User: My target is a DUF4399 domain-containing protein from Betaproteobacteria: MKLLKHLLICFSLAIPTSSALAADAAADGSITITSPADGVVLKSAMGNKVDFDVHLSAKDNHVHIYVDNQKPIVYQDVGRCPCSVDLPDLTPGKHTIAVKEATSSHALTGIQSIVTVTVK

The starting binder is: SFREAQRRLQQQITDPEEKEAFQEYVQNGGADFAEESIREQGIQDPQEVYQQLRQFFQDFLRDYRRARRAAQ

Here is the predicted structure of the unmutated complex.
């Protein structure tokens, strides 16, 4: 039996993405931090924001915003992104800023974007 | 109090995966939102507080397990 190429759909799912985290996420959702840029040096401890866009993988999902794995800012108003959210004051040094999708029960879905910044 | 209910639930979890999930539930702020929801409902009886918290965690655990299966 020669089932020639009825399976032509199989490799269309092989999406090479430079974001290792996005590649592991569900195919129908995405988060992109647009500011601050990964690796940027921030000049102030105060007044920093995270700007991001989000495509939720399910209607009732929302986002958690983390600085250094501290308790997140829970941000539910993502239907009108691009979004901009104030960060707490950042001590001098390296910090991670992560935006992660969460279900209504607050479980993380794996859809996320993470940047590292340095505060002078 | 809610802290007593949280401690009781933590003590009853023996499975390593569920312990890891409970630590994440607390770290992600899920337990804090459960506390707020219970308080907003006017629930103060210690046994009712425990049962509500347990239900909130079971909902989280279901989603937590689903997310891990999807990542495999």
């Amino acid at each position: 039996m020669k089932l020639l190429k009825h399976l032509l759909i199989c490799f269309s799912l092989a999406i090479p993405t430079s974001s290792a985290l996005a590649a592991d996420a569900a195919a129908d959702g995405s988060i992109t931090i647009t500011s601050p840029a990964d690796g940027v040096v921030l000049k102030s401890a105060m007044g920093n924001k995270v700007d991001f866009d989000v495509h939720l993988s399910a209607k009732d999902n929302h986002v958690h915003i983390y600085v250094d794995n501290q308790k997140p800012i829970v941000y539910q108003d993502v239907g009108r992104c691009p979004c901009s959210v104030d960060l707490p004051d950042l001590t001098p040094g390296k910090h991670t800023i992560a935006v992660k999708e969460a279900t209504s029960s607050h479980a993380l879905t794996g859809i996320q974007s993470i940047v590292t910044v340095t505060v002078k | 109090s809610f802290r007593e209910a949280q401690r009781r639930l933590q003590q009853q979890i023996t499975d390593p995966e569920e312990k890891e999930a409970f630590q994440e539930y607390v770290q992600n702020g899920g337990a804090d939102f459960a506390e707020e929801s219970i308080r907003e409902q006017g629930i103060q009886d210690p046994q009712e507080v425990y049962q509500q918290l347990r239900q909130f965690f079971q909902d989280f655990l279901r989603d937590y397990r689903r997310a891990r299966r999807a990542a495999q």

How does it sit?

Expert: The structures and every outcome described here are computed, not measured. In the model, binder N28 in helix 2 hydrogen-bonds to Y66 on a target strand. From helix 3, binder D32 forms a salt bridge with target K71, and F33 rests against target V74 and H106. Helix 4 meets a target loop: binder F60 lies against its S105, H106 and A107, while binder D63 hydrogen-bonds to its T103 and S105.

User: What happens if the binder takes the swap D32G?

Expert: It ranks worse than the start. Glycine has no carboxylate to pair with target K71, and the design cannot be placed reliably. Losing the salt bridge may be the cause, though glycine also tends to loosen helices.

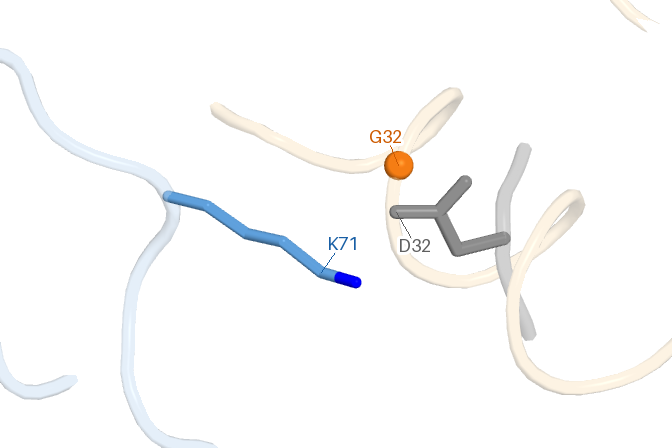
D32G beside target K71, with the old side chain gray, the new one orange and target residues blue. Only one of the repeated predictions is pictured each time, with dashes for its possible hydrogen bonds; a bond that most other predictions lack is treated as absent in the text.

User: And A67K, in helix 4?

Expert: The predicted effect is strongly negative. The alanine just grazes target L108 and T109, and with lysine the binding position becomes uncertain. A long, charged side chain probably suits this partly nonpolar patch poorly.

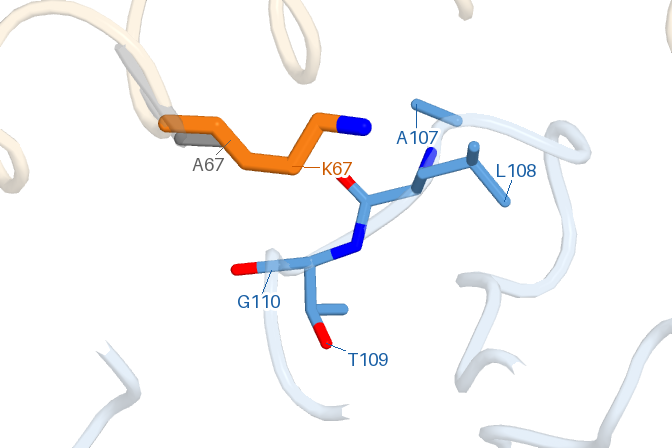
A67K laid onto the earlier design's pose, with target A107, L108, T109 and G110.

User: How does D32Q do?

Expert: It ranks far worse. Glutamine can hydrogen-bond but lacks the charge for a salt bridge with target K71, and no dependable pose emerges. As glycine also does poorly, the starting design seems to rely on that charge pair.

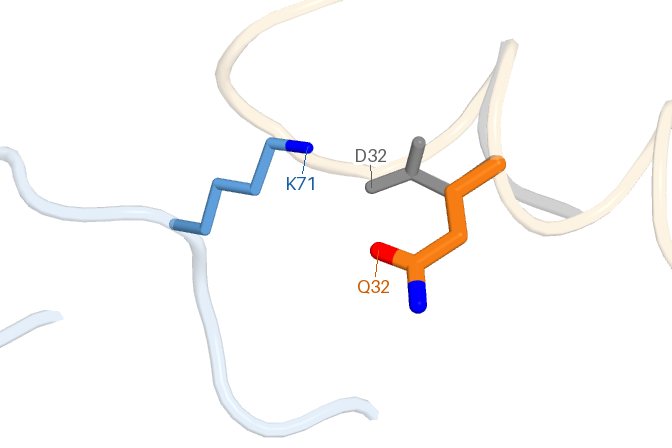
D32Q laid onto the earlier design's pose, with target K71.

User: What about Y25I, in helix 2?

Expert: This design underperforms in silico. The tyrosine only brushes target S105, yet isoleucine leaves the placement in doubt. So faint a contact does not explain the result.

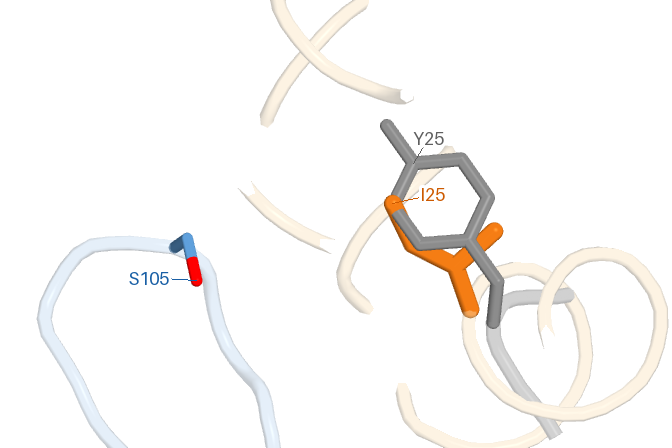
Y25I with target S105.

User: Suppose E24I and D59A go in together.

Expert: The pair is inferior by the score. Binder position 24 loses its faint touch on target L108, while position 59 still skims target S105. Two negative charges disappear, but the contacts change little and neither swap can be singled out.

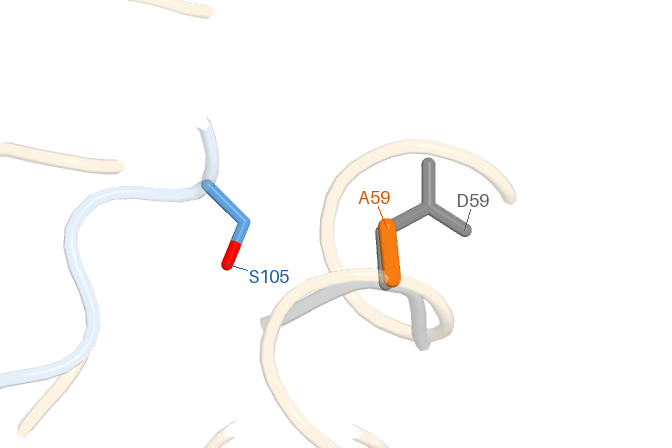
D59A with target S105.

User: What do F60T and A67E do as a pair?

Expert: They are predicted to be very damaging. Threonine replaces the broad ring lying against target S105, H106 and A107, and glutamate brings a charge near target L108 and T109. Either could account for the lack of a reliable pose.

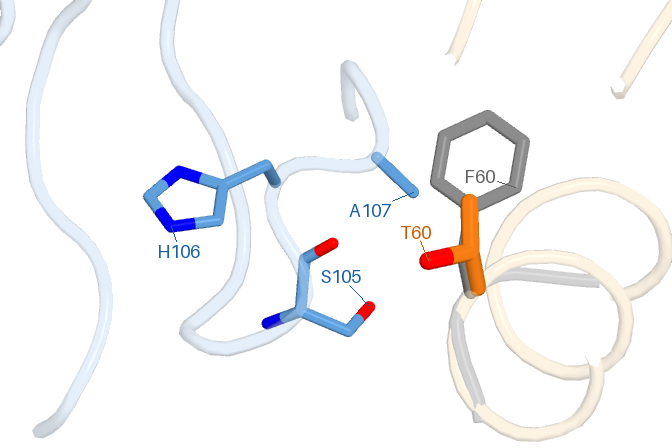
F60T laid onto the earlier design's pose, with target S105, H106 and A107.

User: How about Y64W, in helix 4?

Expert: It ranks better and becomes the best design so far, so later swaps build on W64. Tyrosine and tryptophan both make only glancing contact with target A107. The larger ring might support the binder's own core, but the contacts leave the gain unexplained.

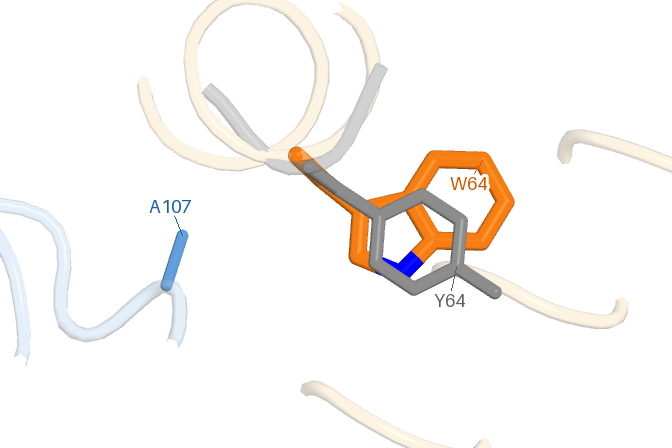
Y64W with target A107.

User: What if F60T is combined with D63N?

Expert: That is far inferior to the W64 design by the score, with no trustworthy placement. The ring against target S105, H106 and A107 is gone, and the residue that hydrogen-bonded to target T103 and S105 loses its charge. Both swaps affect the hold on one loop, so their effects cannot be separated.

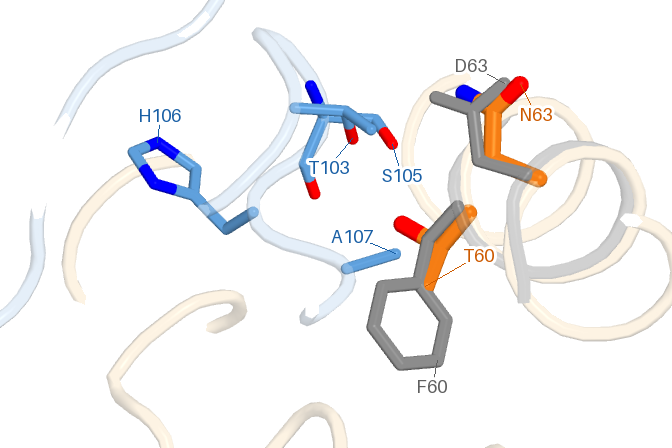
D63N and F60T laid onto the earlier design's pose, with target T103, S105, H106 and A107.

User: What does N28H do?

Expert: It is predicted to be tolerated, ranking about the same. Histidine keeps the hydrogen bond to target Y66, adds a backbone hydrogen bond with target H64, and leans on target Y66 and L108. The extra contacts bring no clear benefit, so N28 stays.

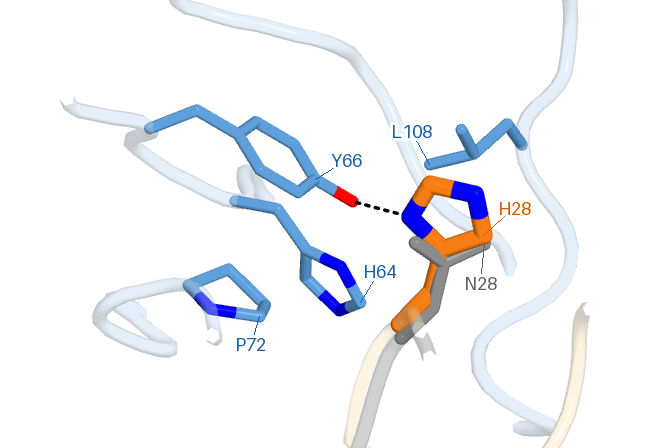
N28H with target H64, Y66, P72 and L108.

User: And A31G with A67R?

Expert: Together they rank far worse, and the pose is uncertain. Binder A31 has no stable target contact to lose, though glycine could weaken helix 3. Arginine puts a long, charged chain near target L108 and T109, as lysine did, but either swap may contribute.

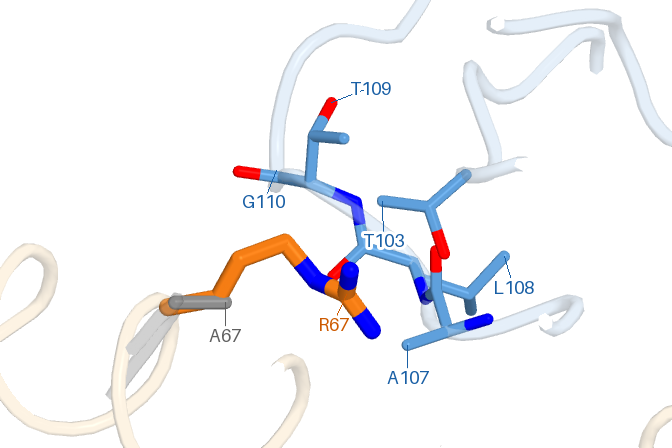
A67R laid onto the earlier design's pose, with target T103, A107, L108, T109 and G110.

User: How does A67G fare?

Expert: It underperforms badly in silico. The light touch on target L108 and T109 disappears. Binder D63 also stops nestling against target T103, although N28 gains contact with target L108. Even alanine's methyl group seems useful, perhaps as nonpolar surface or as support for helix 4.

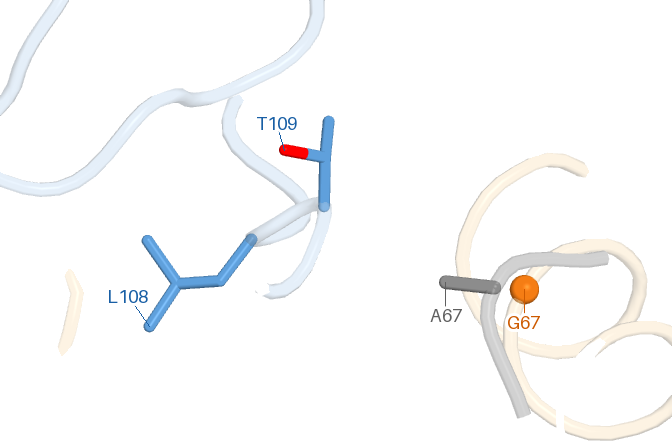
A67G with target L108 and T109.

User: What about Y25F plus A31P?

Expert: The predicted effect is neutral, and neither is kept. Binder position 25 loses its brush with target S105, position 31 still makes no lasting contact, and N28 settles against target L108. In this combination, the tyrosine hydroxyl appears dispensable.

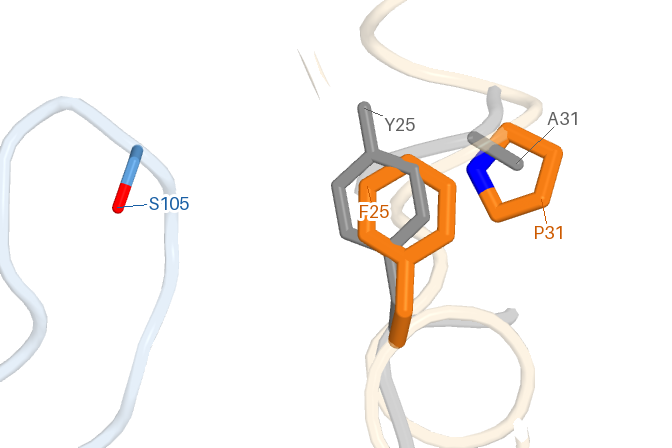
Y25F and A31P with target S105.

User: What comes of F33L?

Expert: It outperforms the best design so far in silico and is carried forward. Leucine sits against target V74 and H106, as phenylalanine did, but the surroundings shift. Binder E36 takes over the salt bridge to target K71 from D32. Binder N28 now meets target Y66 through a backbone hydrogen bond and rests on target L108, while F60 lets go of target S105. The smaller nonpolar side chain may let helix 3 seat more comfortably.

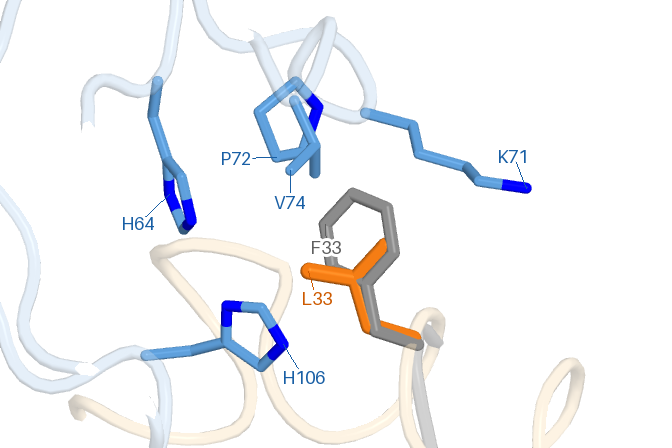
F33L, with the old binder laid onto the new pose, near target H64, K71, P72, V74 and H106.

User: And F60Q?

Expert: This is predicted to be highly damaging. Phenylalanine covers target H106 and A107, whereas glutamine gives no convincing pose. This swap isolates position 60, and suggests that a flexible, polar side chain cannot replace the ring's nonpolar face.

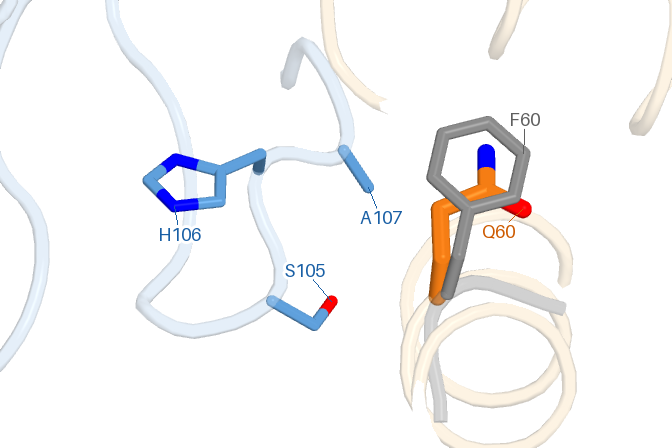
F60Q with target S105, H106 and A107.

User: What happens with D32Q and A70I together?

Expert: The ranking is essentially unchanged, so neither is adopted. Glutamine lies against target K71 just as aspartate now does, and binder position 70 loses a marginal contact with target A25. D32Q was costly in the starting design. Plausibly that charge matters less once E36 supplies the salt bridge, though A70I could be compensating.

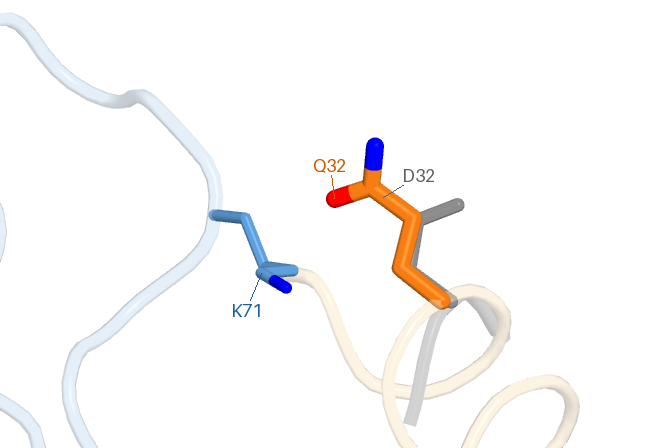
D32Q with target K71.

User: How do R66Q and A67L do together?

Expert: The predicted effect is positive, making this the best design so far, with both swaps kept. Binder position 66 has no consistent target contact before or after. At 67, alanine's light touch on target L108 and T109 gives way to leucine fitting against target A107 and T109. That nonpolar contact is a plausible reason, but R66Q may share the credit.

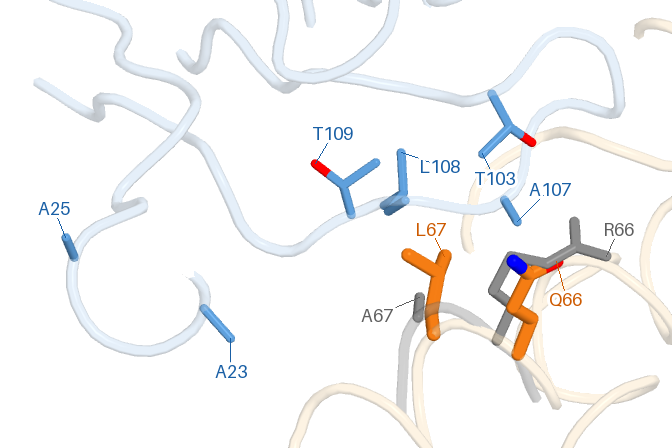
A67L and R66Q with target A23, A25, T103, A107, L108 and T109.

User: What about L33Y?

Expert: It ranks far worse. Leucine by now touches target P72 as well as V74 and H106. Tyrosine keeps the latter two but loses P72, and the salt bridge from binder E36 to target K71 breaks. Since leucine also outranked phenylalanine, an aromatic ring may be too bulky here, and the hydroxyl may add to the mismatch.

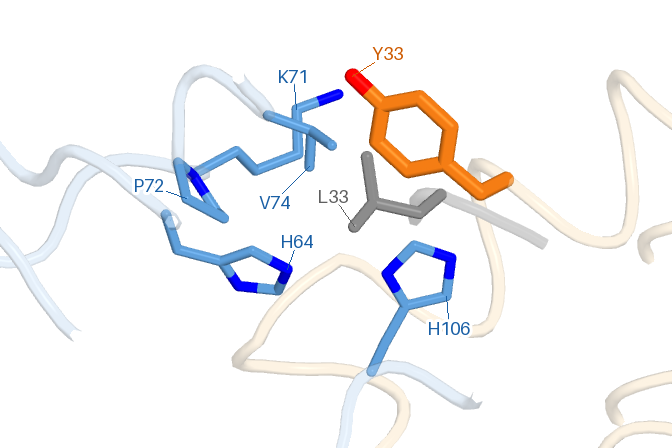
L33Y with target H64, K71, P72, V74 and H106.

User: And L67S?

Expert: By the score it is far inferior. Leucine's close fit against target A107 and T109 shrinks to serine's slight contact with target L108 and T109. Q66 is present in both designs, so leucine itself matters, probably by supplying nonpolar surface that a small polar residue cannot.

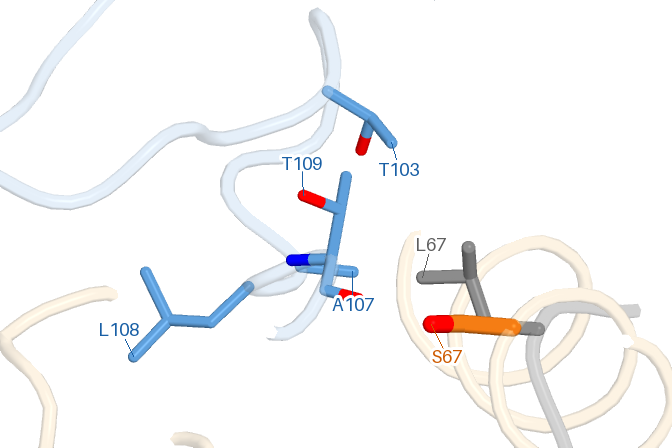
L67S with target T103, A107, L108 and T109.

User: Which design is best overall?

Expert: The one carrying F33L, Y64W, R66Q and A67L. It ranks far better than the start, and its interface is predicted with confidence.

Its sequence is: SFREAQRRLQQQITDPEEKEAFQEYVQNGGADLAEESIREQGIQDPQEVYQQLRQFFQDFLRDWRQLRRAAQ

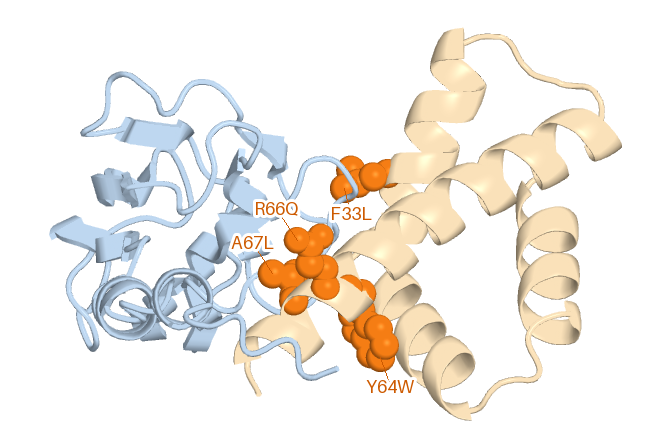
The whole final complex, with the target pale blue, the binder pale orange and the side chains that differ from the start as orange spheres.

User: What does this target want from a binder?

Expert: The predictions favor nonpolar side chains at three binder positions: leucine at 33 against target P72, V74 and H106, phenylalanine at 60 against target H106 and A107, and leucine at 67 against target A107 and T109. They also prefer tryptophan to tyrosine at 64, for unclear reasons.

Polar contacts surround these. An acidic residue in helix 3 pairs with target K71, a role held by E36 in the best design, with D32 lying against the same lysine. Binder D63 hydrogen-bonds to target T103 and S105, though it is never swapped alone, and D59 makes a backbone hydrogen bond with target S105. Binder N28 meets target Y66 and L108, where histidine did about as well in an earlier design.

The predictions argue against aromatic rings at 33, especially tyrosine, polar replacements at 60, and glycine, serine or charged residues at 67. They also disfavor leaving target K71 without an acidic partner.